# Side-chain edits in a minibinder for an HsdR N-terminal domain

The target is a Type I restriction enzyme HsdR N-terminal domain-containing protein from a Saprospiraceae bacterium. The site combines helices, strands and loops, with nonpolar and charged side chains.

Target sequence: MSFSDNKIDLRLLELSDKLIISEFDGIKYVTDPVRKKKLILQPEEMVRQLLILWFIEKTTINRNSLQVEKLIDVNHLSRRFDIVVYNREIQPYILVECKASAVPVTQNTFDQIASYNSVLRAPYLMVSNGHTTWFAHQDEANKQYTFYSEIPEWLLK

Starting binder, 92 residues: NDEEEEEEELAESMIFEAKYIIIMYSDFFKKNKNITRKELKEFLKKYAKENDLSGLYKQFAEVNGLEEDDESAEAFIDALVDYMEEVLRELQ

This is the structural model for those sequences.
Amino acid sequence: MSFSDNKIDLRLLELSDKLIISEFDGIKYVTDPVRKKKLILQPEEMVRQLLILWFIEKTTINRNSLQVEKLIDVNHLSRRFDIVVYNREIQPYILVECKASAVPVTQNTFDQIASYNSVLRAPYLMVSNGHTTWFAHQDEANKQYTFYSEIPEWLLK
Amino acid sequence: NDEEEEEEELAESMIFEAKYIIIMYSDFFKKNKNITRKELKEFLKKYAKENDLSGLYKQFAEVNGLEEDDESAEAFIDALVDYMEEVLRELQ
Repeated sequence: MSFSDNKIDLRLLELSDKLIISEFDGIKYVTDPVRKKKLILQPEEMVRQLLILWFIEKTTINRNSLQVEKLIDVNHLSRRFDIVVYNREIQPYILVECKASAVPVTQNTFDQIASYNSVLRAPYLMVSNGHTTWFAHQDEANKQYTFYSEIPEWLLK
Repeated sequence: NDEEEEEEELAESMIFEAKYIIIMYSDFFKKNKNITRKELKEFLKKYAKENDLSGLYKQFAEVNGLEEDDESAEAFIDALVDYMEEVLRELQ
């Protein structure tokens, strides 16, 4: 299976008109509806905010289940994760890592983020640079990831 | 093939950057709906001095088999102008 067979296009730019952009003292900001604060508009931050909108608008995930750029303490280690989706039992469910659009998402990119998930143990992993997205399920039996070619129906509204 | 995939990935990265720029400077583009290609190119040259496009430029040069010299930098700006014009047309 070629590398491109598992790439998913979430069509994130179609949500760009829902971004709340403001300006203060010559600096552009984007509003984060989960953290309820303004962040300096930067390429990776735009991808992060578009992904947050995608979860809120296009999936069954409740916005209160999202944690964004939060430090999480696991086994006396403190790590900062881009977006973590929690299930109803308040356990990590989807780990999402954001990249700026000009940063390629490769197998190496995915392997690095998967190593962070060895501590968090979310059953699903998503990596996106805005136009290219990988979505995978961790098979607990052999610690391998099975990639989706499309977002599964149970996640979509 | 691998070369076609690299070209598509570059185009997607450039379209995304073009959209980002238009959002960043939305007030300017709303006031300048009749911007000419020459004016847009001048805008992008100023933008490139203030913003780090080196990653995208390196990707452009590698995909097109170019050395990172002045001619290649000009070609990169011209390509980004093309994508900017495409995005601006879609907003009308």

All structures are modelled, and every binding outcome is a prediction drawn from them, not a measurement.

The binder engages mainly through its first helix. Its F16 lies among target L13, M46, V47, L50, S101, G130 and H131, while its Y20 lies along target L41, Q42, P43 and M46. Each variant is built on and compared with the baseline, the highest-ranked design at that point.

## 1. S13Y and M24W

S13Y with M24W is predicted to worsen binding. Binder Y13 keeps the serine's hydrogen bond to the target S101 backbone, but trades the one to H131 for one to N129. Binder W24 leaves target K28 and lies against L41, Q42 and P43. The pose shifts, and binder F16 loses target M46 and V47, suggesting that the added bulk unseats the helix. The starting design remains the baseline.

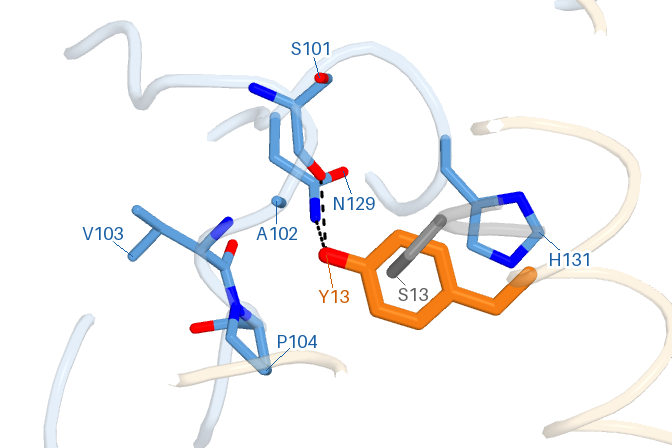
S13Y near target S101, A102, N129 and H131, with the old side chain gray, the new one orange and target residues blue. Dashes in these pictures mark polar contacts in a single prediction; the text follows the consensus of the predictions, so the two can differ.

## 2. D2E and L56A

Compared with the baseline, D2E with L56A produces tighter predicted binding. Binder position 2 has no persistent target contact with either side chain. L56A, in the fourth helix, removes a contact with target A102, and binder S13 loses its hydrogen bond to target H131. These changes do not explain the gain. Both edits are carried forward.

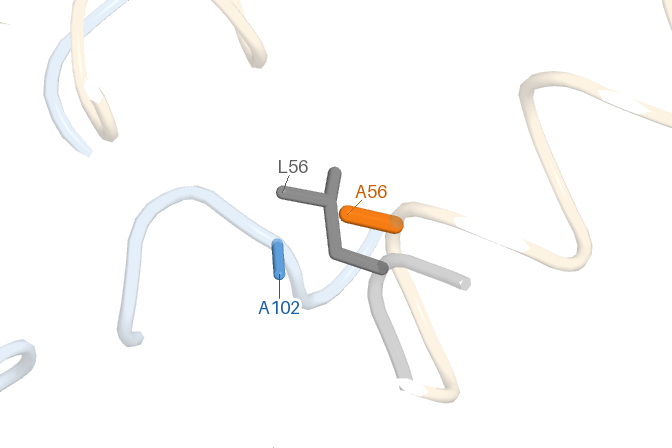
L56A beside target A102.

## 3. S13A and M24E

After S13A and M24E, the binder is predicted to bind more loosely. Binder A13 rests against target H131 as the serine does, but E24 only grazes target K28 and L41, where methionine packs. A carboxylate is probably a poor substitute for that flexible nonpolar chain, even though binder D27 gains a salt bridge to target K28. Neither edit is kept.

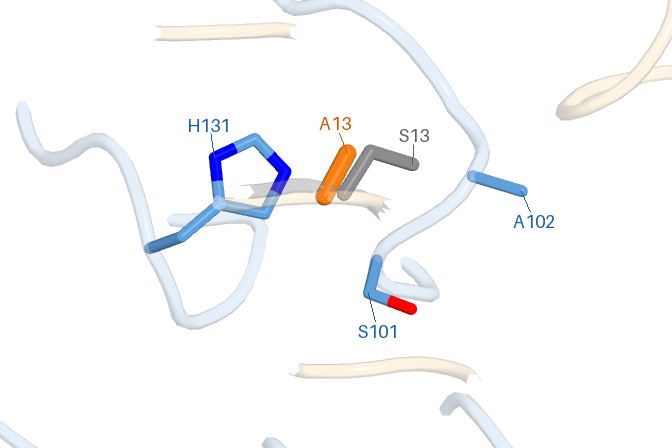
S13A with target S101, A102 and H131.

## 4. E9S and Y20H

For E9S with Y20H, the predicted outlook is strongly negative. Binder position 9 makes only glancing contact before and after. Binder H20 preserves the hydrogen bond to the target L41 backbone but no longer packs against that residue. The smaller, more polar ring plausibly covers this surface less well. The baseline stands.

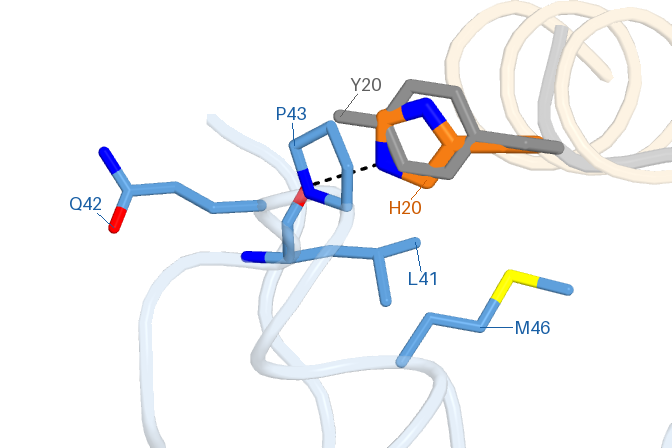
Y20H with target L41, Q42, P43 and M46.

## 5. E9D and E12M

With E9D and E12M, predicted binding holds about level. Binder M12 stays against target H131 and gives up both the glutamate's salt bridge to target K7 and its unfavorable proximity to target D9. The binder's new aspartate at position 9 pairs with target K7 instead, so gains and losses may cancel. The edits are not adopted.

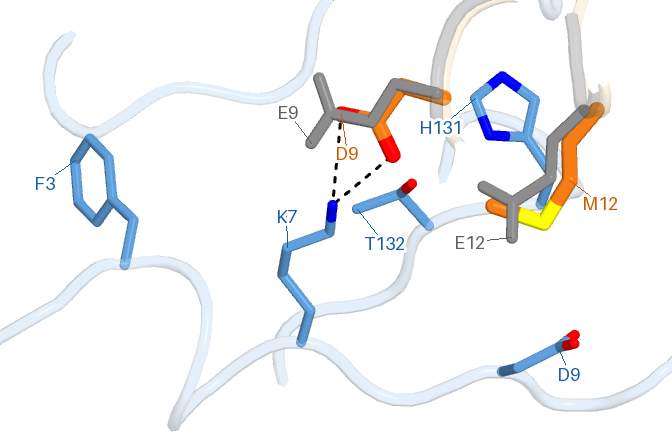
E9D and E12M near target K7, D9, H131 and T132.

## 6. E5K and K19L

Relative to the baseline, E5K with K19L gives looser predicted binding. Binder E5 hydrogen-bonds to target S4, whereas K5 merely brushes it. Binder position 19 moves from target L13 to M46, and binder F16 loses target M46 and V47. Either the lost polar contact or the disturbed nonpolar packing could be responsible. Both edits are dropped.

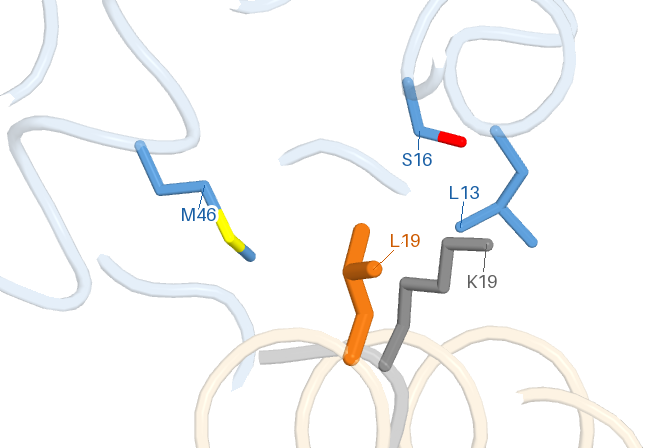
K19L with target L13, S16 and M46.

## 7. K19Y and E42D

After K19Y and E42D, the binder is expected to bind much as before. Binder Y19 lies against target L13 as the lysine does, suggesting that a ring can replace lysine's aliphatic stem. Binder position 42, in the third helix, forms no lasting target contact in either form. The baseline is unchanged.

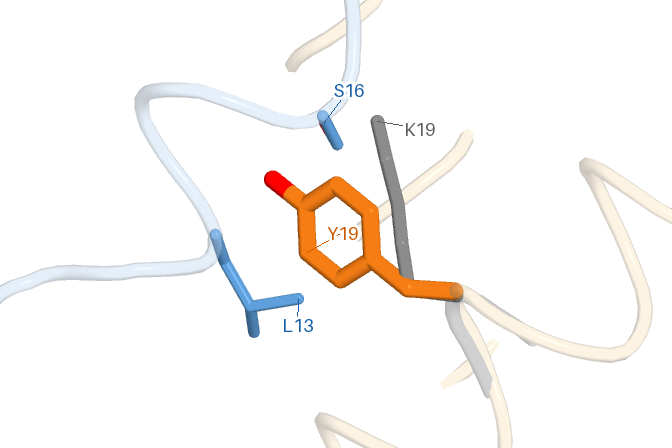
K19Y beside target L13 and S16.

## 8. E5Y and K19F

The predicted outlook for E5Y with K19F is negative. Binder Y5 touches target S4 without the glutamate's hydrogen bond. Binder F19 maintains contact with target L13, while binder F16 loses target V47 and gains H131. Since a similar ring at position 19 is tolerated in variant 7, E5Y is the likelier cause, though it is not isolated. Neither edit is retained.

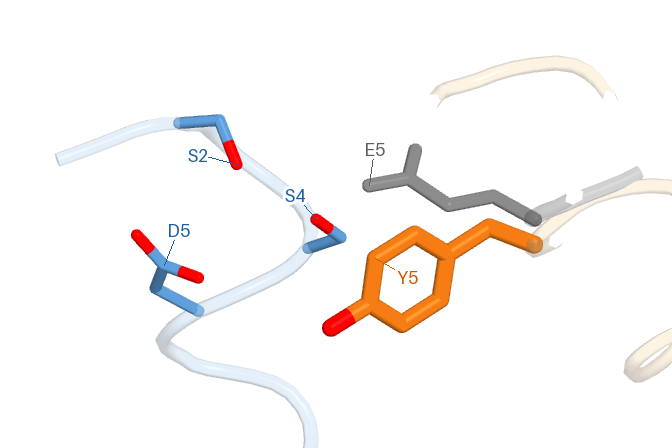
E5Y near target S2, S4 and D5.

## 9. K19Y and M24D

Pairing K19Y with M24D worsens predicted binding. Binder Y19 again meets target L13, while binder D24 still touches target L41 but loses K28. Because K19Y appears harmless in variant 7, the loss points to M24D, whose short, charged side chain probably cannot span both residues as methionine does. The baseline stays.

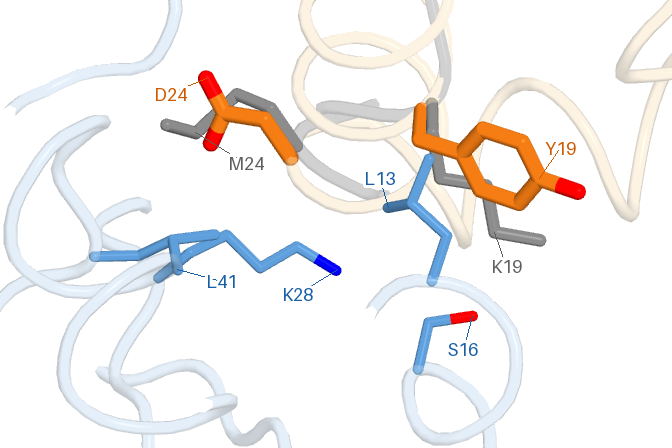
M24D and K19Y with target L13, S16, K28 and L41.

## 10. E5N and K19S

Set against the baseline, E5N with K19S yields looser predicted binding. Binder N5 only skims target S4 and K7, losing the hydrogen bond to S4. Binder S19 still contacts target L13, though with less surface to offer than lysine. Either shortening could contribute, and both are discarded.

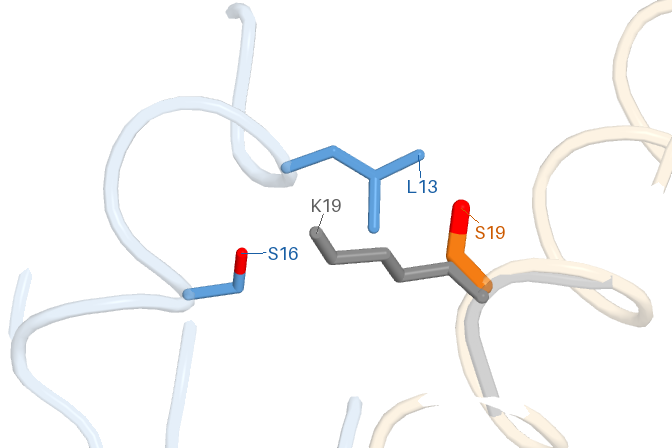
K19S next to target L13 and S16.

## 11. E17K and Y20R

After E17K and Y20R, the binder is predicted to bind far more loosely. Binder position 17 loses a faint contact with target S101. Like histidine, binder R20 keeps the hydrogen bond to the target L41 backbone but not the packing against that residue. Binder M24 also loses target K28 and L41. The hydrogen bond evidently cannot stand in for the tyrosine ring. The baseline is retained.

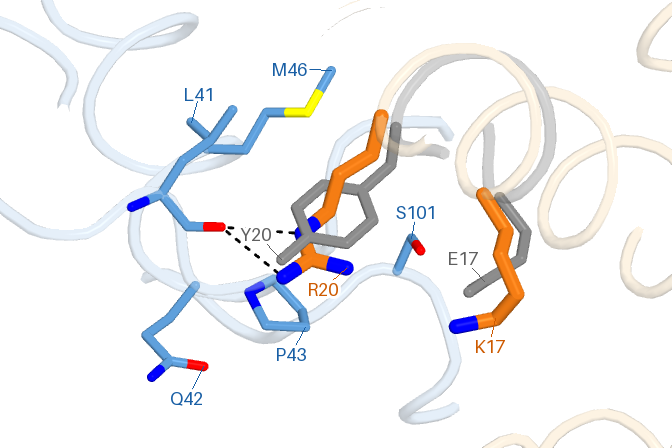
Y20R and E17K with target L41, Q42, P43, M46 and S101.

## 12. E5Q and E9R

For E5Q with E9R, the computed outlook is negative. Binder Q5 loses contact with target S4, and binder R9 presses against target K7, where the two positive charges probably repel. Binder Y20 also loses its hydrogen bond to the target L41 backbone. Neither edit is carried forward.

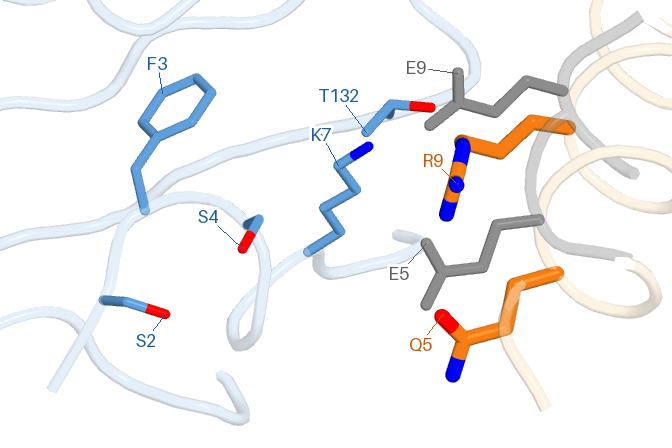
E9R and E5Q near target F3, S4, K7 and T132.

## 13. F16Y and E17D

With F16Y and E17D, predicted binding worsens. Binder Y16 keeps the phenylalanine's neighbors and adds a hydrogen bond to the target V47 backbone, while binder D17 turns a faint contact with target S101 into a hydrogen bond. The cost of burying a hydroxyl in a largely nonpolar pocket may outweigh these gains, although the contacts do not establish this. The baseline stands.

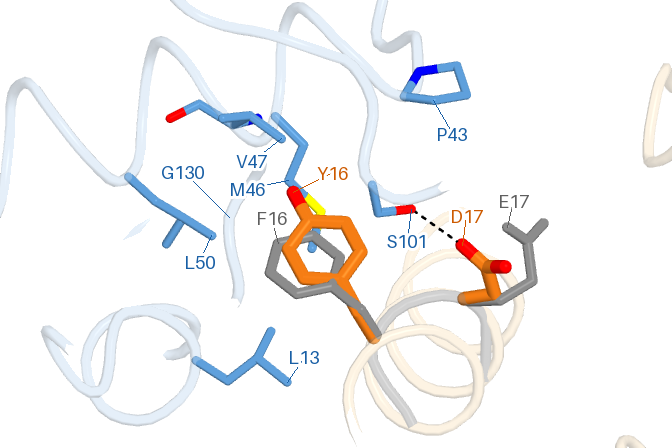
F16Y and E17D among target L13, M46, V47, L50, S101 and G130.

## 14. E7A and F76Y

Compared with the baseline, E7A with F76Y gives roughly equivalent predicted binding. Neither binder position, in the first and fifth helices respectively, engages the target before or after. Binder E5 loses its hydrogen bond to target S4, so that bond alone probably does not explain the earlier results at position 5. The edits are not kept.

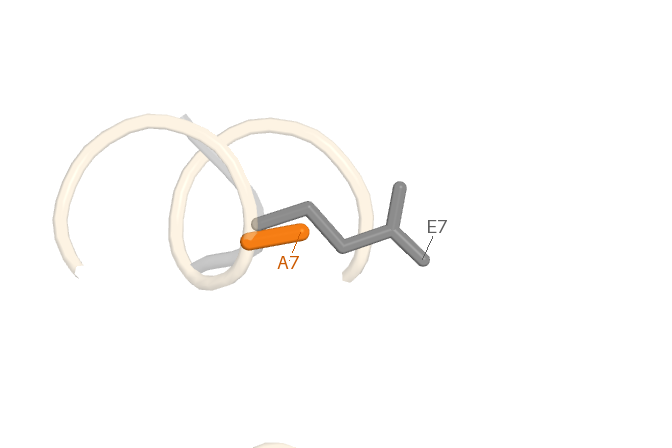
E7A, with no target residue close enough to be drawn.

## 15. E12R and E17T

After E12R and E17T, the binder is expected to bind more tightly. Binder E12 pairs with target K7 but sits near the acidic target D9. R12 instead forms a salt bridge with that aspartate and a hydrogen bond to the target H131 backbone, while staying packed against H131. Binder T17, like the glutamate, only grazes target S101. Turning repulsion into attraction is the probable source of the gain, though E12R is not tested alone. Both edits are carried forward.

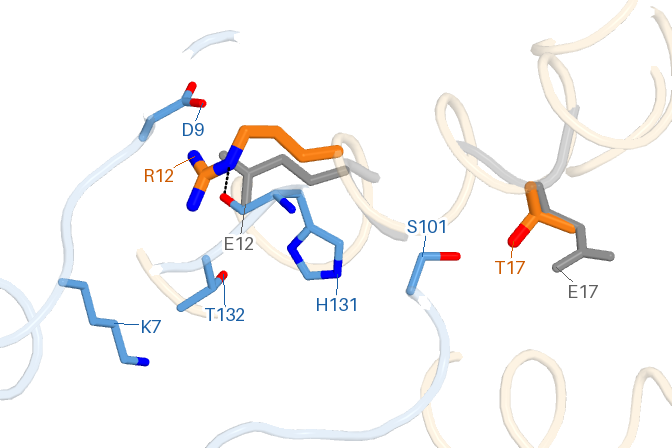
E12R and E17T with target K7, D9, S101, H131 and T132.

## Final design and interface preferences

Variant 15 is the best design overall, carrying D2E, E12R, E17T and L56A. It is predicted to bind far better than the starting design, and its interface is modelled with confidence.

Final sequence: NEEEEEEEELARSMIFTAKYIIIMYSDFFKKNKNITRKELKEFLKKYAKENDLSGAYKQFAEVNGLEEDDESAEAFIDALVDYMEEVLRELQ

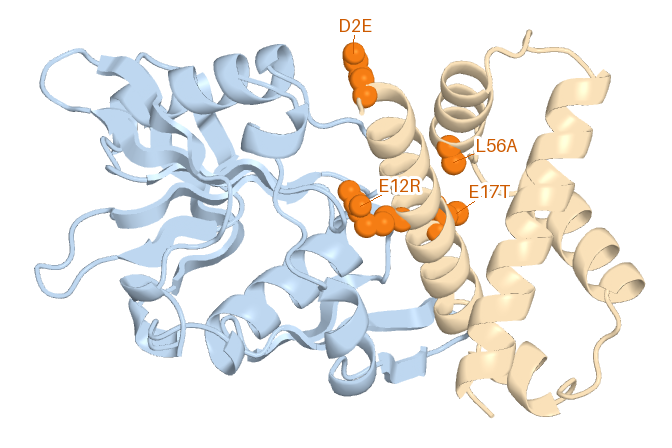
The final complex, with the target pale blue, the binder pale orange and side chains that differ from the start as orange spheres.

The predictions favor a helix with a nonpolar center and charge-matched edges, though paired edits make each assignment an inference. At the center, they favor binder F16 in the pocket around target L13, M46, V47 and L50, binder Y20 along target L41 to P43, and binder M24 across target K28 and L41. A small serine suits binder position 13, beside target S101 and H131.

Toward the binder's N-terminus, the predictions favor arginine at position 12 facing target D9, an acidic residue at position 9 facing target K7, and glutamate at position 5 beside target S4. Binder position 19 accepts lysine or tyrosine against target L13.

The predictions disfavor histidine or arginine at binder position 20 most strongly. They also argue against acidic residues at 24, bulky rings at 13 and 24 together, a hydroxyl on the ring at 16, and a positive charge at 9.